# Fitting a helical minibinder to a CRAL-TRIO domain protein

The binder covered a largely hydrophobic surface of helices and neighboring loops, edged with polar side chains, on a CRAL-TRIO domain-containing protein from Hymenoptera. No experiments stand behind these structures or binding outcomes; all are predictions.

Target sequence: MASIKLVSFEEELKKNPELKESDMQILREWCKKQTYLPKMSDSELTLFLHSNYYQLEPTKTTIDIFFTVRTHVPEFFCNRDLINDKEVKKATKMITTQILKGTTKEGHKIIYGGLIDNESSHFVFADAVKLFFMIIDLWLYTEGTCNGHVLIIDMKNISLGHVARFNPVTLKKFFYYLQEGLPVRLKGYHLINVSPVTDIIFNMTKPFMKKQLLDMFYMHTTNDTLENFVPLEILPNEVGGQAGPIQELHNKQMKKLADHIAWFHEDEVNHRINESLRPDKAKIATDLFGVEGSFKKLEID

Starting binder, with 77 residues and three helices: EERYLRAFARFAATAKSPDERRAYERLRRALQRFLRQAEVLLASDFDGDPWRAYLRVYKAFSKALLEFDRALRRSRR

The predicted pose of the binder on its target:
Amino acid sequence: MASIKLVSFEEELKKNPELKESDMQILREWCKKQTYLPKMSDSELTLFLHSNYYQLEPTKTTIDIFFTVRTHVPEFFCNRDLINDKEVKKATKMITTQILKGTTKEGHKIIYGGLIDNESSHFVFADAVKLFFMIIDLWLYTEGTCNGHVLIIDMKNISLGHVARFNPVTLKKFFYYLQEGLPVRLKGYHLINVSPVTDIIFNMTKPFMKKQLLDMFYMHTTNDTLENFVPLEILPNEVGGQAGPIQELHNKQMKKLADHIAWFHEDEVNHRINESLRPDKAKIATDLFGVEGSFKKLEID
Amino acid sequence: EERYLRAFARFAATAKSPDERRAYERLRRALQRFLRQAEVLLASDFDGDPWRAYLRVYKAFSKALLEFDRALRRSRR
């Protein structure tokens, strides 16, 4: 069994008054009939149910998409060994992702992301996304449900060279999973330290953003407007807070990932679907993203 | 559209040599085509002809970005 200590179902019951045993039973019975899906613990089912505000039909859709994307987007969800897989190793030198200790007034957790290597020729967007979702997976499995997440992406030092490397196929996959498959309550999407380069990036990404995400999307030139949403003191030092230097937070996060390498190996084996058992047509990458034959032609550098 | 080009012009204000200005003009035209295609994609299901066109014009835009960036780096030496 993986070395991750999961939040227990009993803890989730205490934390979440809306969580009903009757809903769990319906969901357990549904999952048994979906033989293409992997087995899930009650704690895992709770993540999906909570993120969908305890609505059973949307929860079933999220479960299907979560495992479908993990199966068919290996560039995000396979080869996630911090020691042995070069894509992950390079990503740890390129970007940082932190789930910060502090919360907003509403109790929302902050996911902070940003560059640590400013050289755009080193930037591989798919590998950055891989590391980003590794850190979120670790948090979800060790911490369980929470009231909400706010995403803060630090645009400092993003250059035209990075824009040239934002593969739109990767963007489509990222936003599809973020909006449809990731079992969190997303409450905000903020870009900070924005510049004219950031306006180009927004226009690149806008086609992939549904209204719900656009309605919580903000760009901040200074912290004055960010402060309306987030207590500044909970942010890293370099962005005007007191949570600590980014490099120290990053090193700490990398140690947590290294301590859980066995879990990422087991996740890669156990948390995948068998499309041959799906009762309907298989949901493969070409059908979801329209890219099978053209994927290689869009890579730059 | 026009507001994005104005915002982008701050980067281009450093385009002083004839080579830099030519690279900027290619980039500006590629950006316009890309932004127009992004709006077409917004009105679509992300499959078929609009998606393929978006990917094609992005590739041209990406190339123009790299050319402009290289031109600027050469002049800073």

Each variant was made from the best design so far and compared with it. Edits were carried forward only where stated.

## Helices 1 and 3 against the hydrophobic surface

F8Y added a hydroxyl to binder Phe8, which lay in helix 1 against target Ile200. The edit was expected to leave affinity about the same. Tyr8 still met Ile200, suggesting that the shared ring supplied the contact.

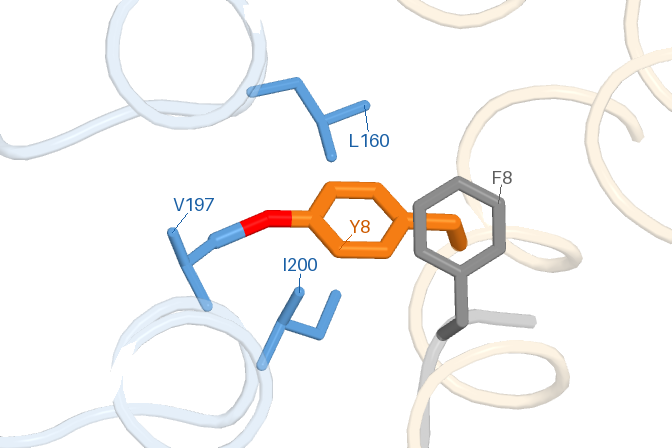
F8Y near target Leu160, Val197 and Ile200, with the old binder laid onto the new pose, the old side chain gray, the new one orange and target residues blue. In every panel, a dashed line is a polar contact in that particular model; the discussion ignores those that don't recur across predictions.

Y54F, Y58F and S62N changed three helix 3 residues that hydrogen-bonded to the target backbone: Tyr54 to Met204, Tyr58 to Val163, Ala164 and Phe166, and Ser62 to Ala164. Predicted binding was on par with the starting design. Both rings lost their hydrogen bonds, but Phe58 gained packing against target Phe166 and Leu171, and Asn62 bonded to the backbone of both Ala164 and Phe166. Gains and losses may have cancelled.

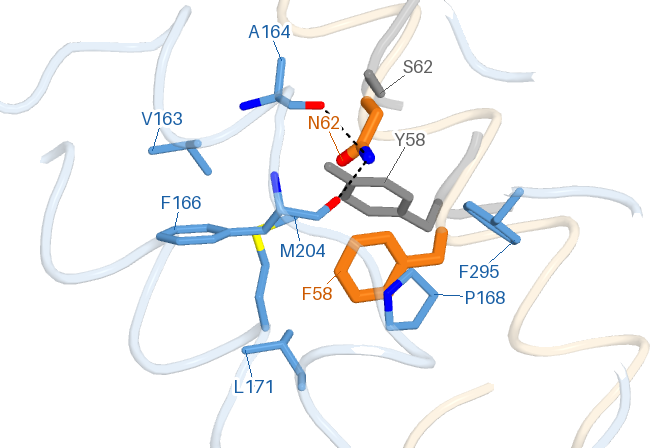
Y58F and S62N among target Ala164, Phe166, Pro168, Leu171 and Met204.

W51I replaced binder Trp51, which sat early in helix 3, touched target Pro168, Val169, Lys172 and Phe208, and hydrogen-bonded to the backbone of Phe289. With this edit, binding was predicted to be poorer. Ile51 reached only target Gly290 and Val291, probably because it lacked the indole's broad face and hydrogen-bond donor.

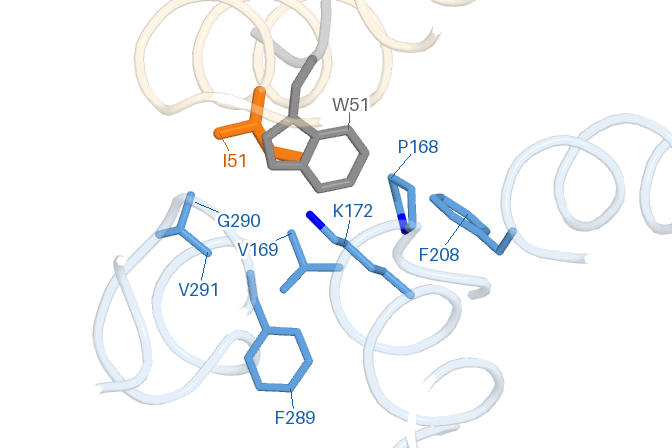
W51I near target Pro168, Lys172, Phe208, Gly290 and Val291.

S62W put a bulky ring in place of binder Ser62, which nestled against target Ala164 and bonded to its backbone. Modelled binding was greatly diminished. No reliable arrangement of the complex emerged, so new contacts could not be read. Since asparagine had been tolerated alongside other edits, tryptophan was plausibly too large.

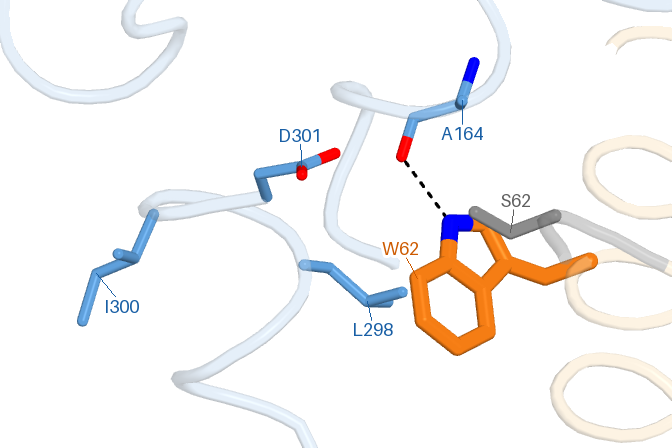
S62W near target Ala164, Leu298, Ile300 and Asp301.

W51E introduced a carboxylate where binder Trp51 covered target Pro168, Val169, Lys172 and Phe208. The variant showed far poorer predicted binding, and its placement on the target was uncertain. Despite the nearby lysine, glutamate probably added the cost of burying a charge to the loss of the ring.

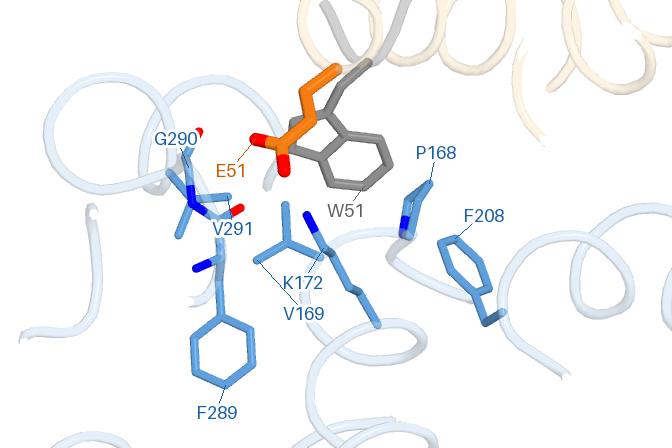
W51E laid onto the earlier design's pose, near target Pro168, Val169, Lys172 and Phe208.

F8R, R10I and Y58N came together. Binder Phe8 had rested on target Ile200, Arg10 had grazed Pro196, and Tyr58 had combined its backbone bonds with packing on Pro168 and Met204. For computed binding, the combination was neutral. Arg8 held no lasting contact and Asn58 kept only Pro168, while binder Ile10 met Pro196 and Phe11 gained Ile200. The new helix 1 packing may have offset the losses.

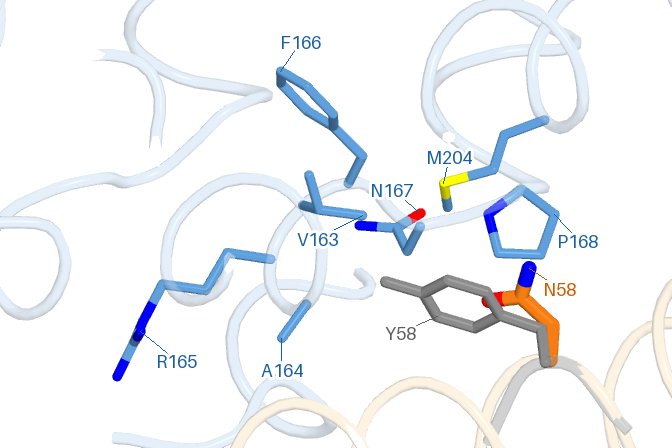
Y58N near target Val163, Ala164, Phe166, Pro168 and Met204.

R73Y altered binder Arg73, late in helix 3, which only brushed target Glu119 and Ser120. Affinity was expected to remain intact. Tyr73 found no stable partner, suggesting that a ring had little to rest on at this edge.

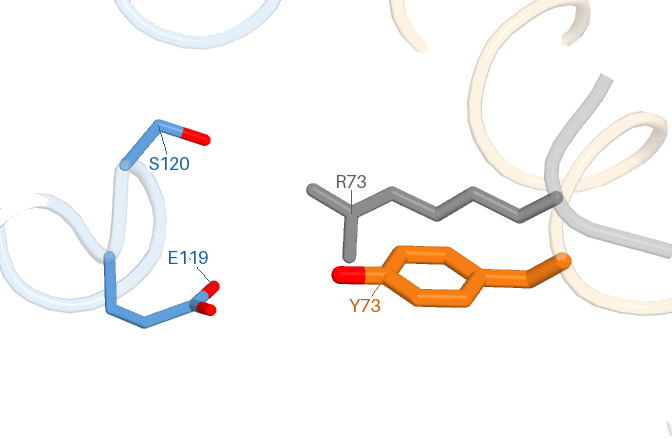
R73Y near target Glu119 and Ser120.

Y58F, now alone, removed the hydroxyl through which binder Tyr58 bonded to the backbone of target Val163, Ala164 and Phe166. The variant was predicted to bind more strongly and became the best design so far. Phe58 lay against target Phe166, Pro168 and Met204, so the hydroxyl's bonds may not have repaid the cost of shedding water. The companion edits had presumably masked this benefit in the earlier Y58F variant.

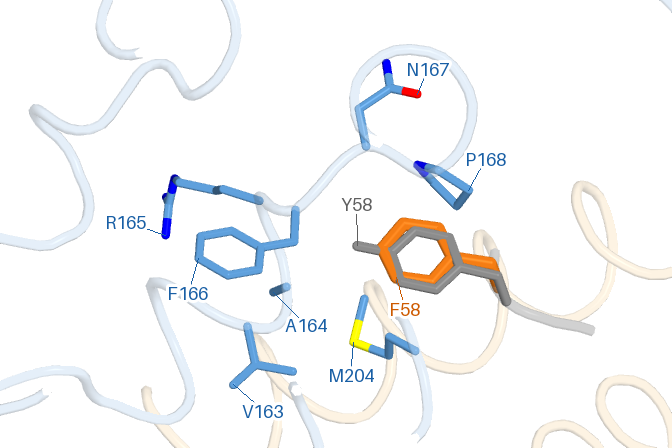
Y58F among target Val163, Ala164, Phe166, Pro168 and Met204.

## The flanks of the interface and helix 2

L66Y, made with Phe58 in place, enlarged binder Leu66, a helix 3 residue touching target Ala164. Binding was predicted to be comparable. Tyr66 reached target Asp301 instead, and the binder shifted, with its Arg3 forming a salt bridge to target Asp199. Other contacts disappeared, including binder Phe58 with target Phe166, which suggested an even trade.

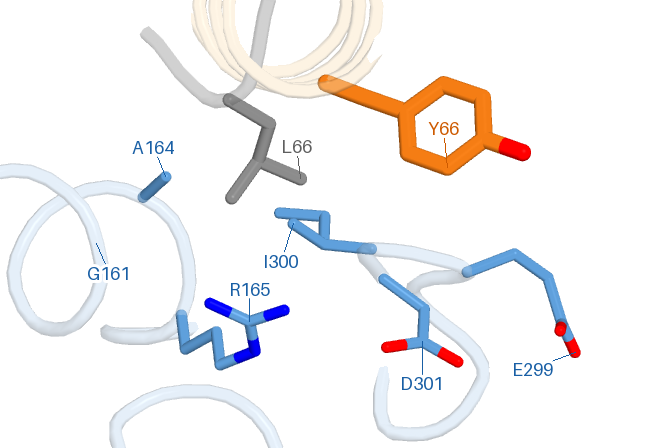
L66Y near target Ala164, Ile300 and Asp301.

F11W widened the ring of binder Phe11, which met target Leu160 and Val197 from helix 1. Modelled binding was preserved. Trp11 kept only Leu160. Contacts appeared at binder Arg3 and Tyr4 while others vanished along helix 3, so the larger ring seemed merely to redistribute the packing.

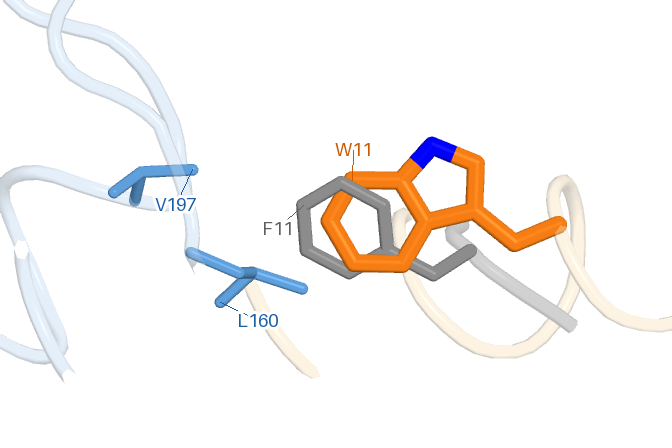
F11W beside target Leu160 and Val197.

F34Y added a hydroxyl to binder Phe34, which leaned on target Met204 from helix 2. The variant showed essentially unchanged predicted binding. Tyr34 retained Met204, and the hydroxyl apparently found nothing useful to do.

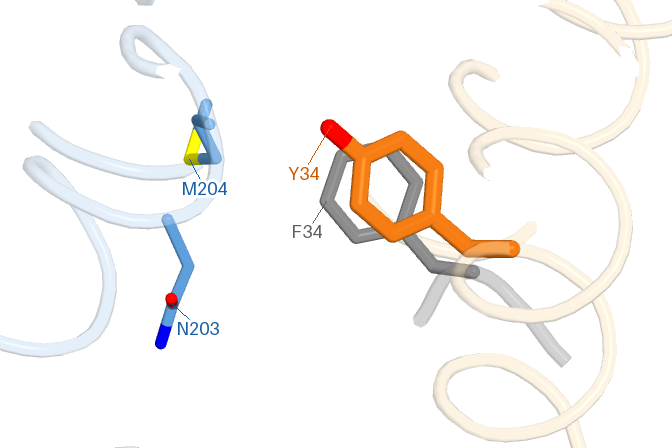
F34Y beside target Asn203 and Met204.

Y4L, A38Q and L66Y changed one residue in each binder helix. Tyr4 had touched target Asp199 and Asn203, Ala38 had scarcely reached Asn203, and Leu66 had met Ala164. For predicted binding, the set was highly beneficial, and all three edits joined Y58F in the best design so far.

Leu4 kept the old contacts and added target Ile200, Gln38 hydrogen-bonded to Asn203 and lay against Pro207, and Tyr66 covered Ile300 and Asp301. Binder Arg3 also formed its salt bridge with target Asp199. Glutamine's longer, polar side chain plausibly spanned a gap that alanine could not. No single edit could take the credit, however: L66Y alone had been neutral, and the others were never isolated.

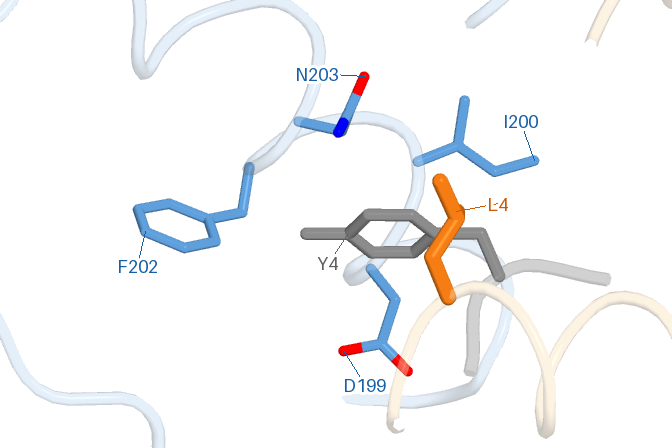
Y4L beside target Asp199, Ile200, Phe202 and Asn203.

## Packing around target Leu160, Pro168 and Ile200

F68W enlarged binder Phe68, which rested on target Leu160 from helix 3. The edit was expected to lower affinity. Trp68 still touched Leu160, but binder Phe11 lost that contact, and binder Trp51 lost target Gly290. The bigger ring may have crowded Phe11 away.

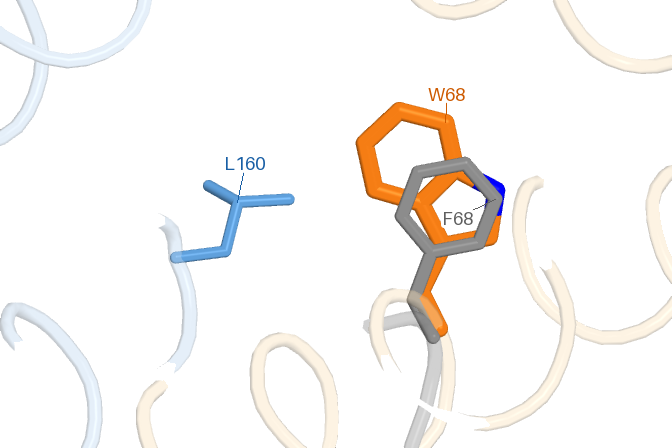
F68W beside target Leu160.

A7W, R10N and L55W altered binder Ala7 and Arg10, both against target Pro196, and Leu55, which touched target Pro168 and Glu292. Predicted binding was far weaker than for the best design so far. Trp7 kept Pro196, Asn10 made no persistent contact, and Trp55 met Pro168 and Val169. Binder Arg3, Leu4 and Phe11 all lost some packing, so added bulk may have displaced helix 1, though the edits' effects could not be separated.

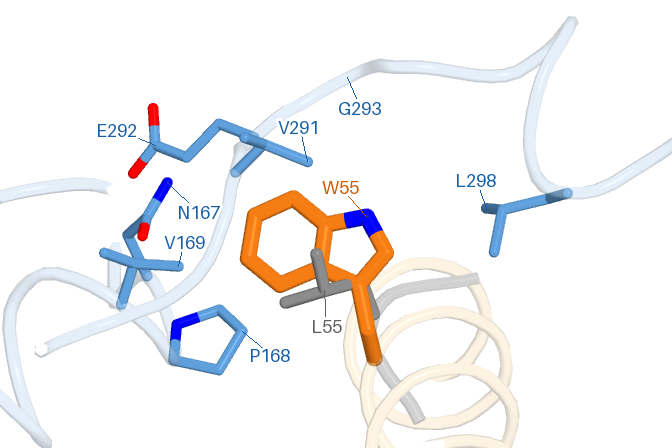
L55W near target Pro168, Val169, Val291 and Glu292.

F61R placed a charge in helix 3 where binder Phe61 lay across target Ile200 and Met204. With this edit, computed binding was poorer. Arg61 only skimmed those residues and Val163, and binder Gln38 lost its hydrogen bond to target Asn203. The charged group probably suited this nonpolar patch less well than the ring had.

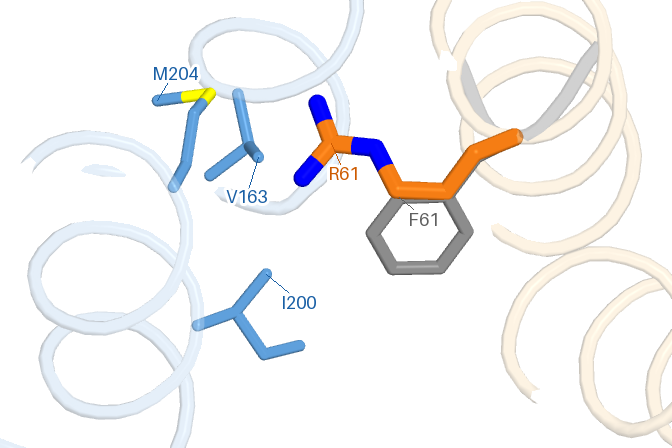
F61R near target Val163, Ile200 and Met204.

## The interface as a whole

The overall best design carried Y4L, A38Q, Y58F and L66Y. It was predicted to bind far better than the starting design, with a confidently modelled interface.

Its sequence: EERLLRAFARFAATAKSPDERRAYERLRRALQRFLRQQEVLLASDFDGDPWRAYLRVFKAFSKALYEFDRALRRSRR

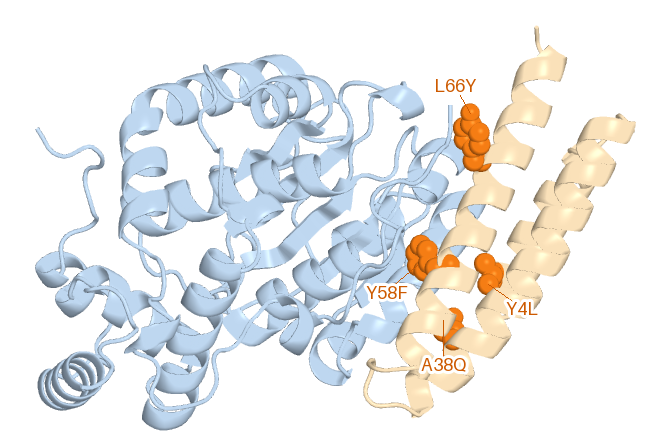
The whole complex, with the target pale blue, the binder pale orange, and the Y4L, A38Q, Y58F and L66Y side chains as orange spheres.

The predictions favored a hydrophobic center built on binder helix 3: tryptophan at position 51 against target Pro168 and Phe208, and phenylalanine at 58 against Pro168 and Met204, at 61 over Ile200, and at 68 beside Leu160. Around that center they favored, as a set, binder Leu4 on target Ile200, Gln38 bonding to Asn203 and Tyr66 on Ile300 and Asp301, accompanied by the salt bridge from binder Arg3 to target Asp199.

They argued against isoleucine or glutamate at binder position 51, arginine at 61, tryptophan at 62 or 68, and the combination of A7W, R10N and L55W. Tyrosine at 8, 34 or 73 and tryptophan at 11 offered no predicted gain. Overall, they favored keeping the central rings uncharged and matched to the available space, with polar contacts around the rim.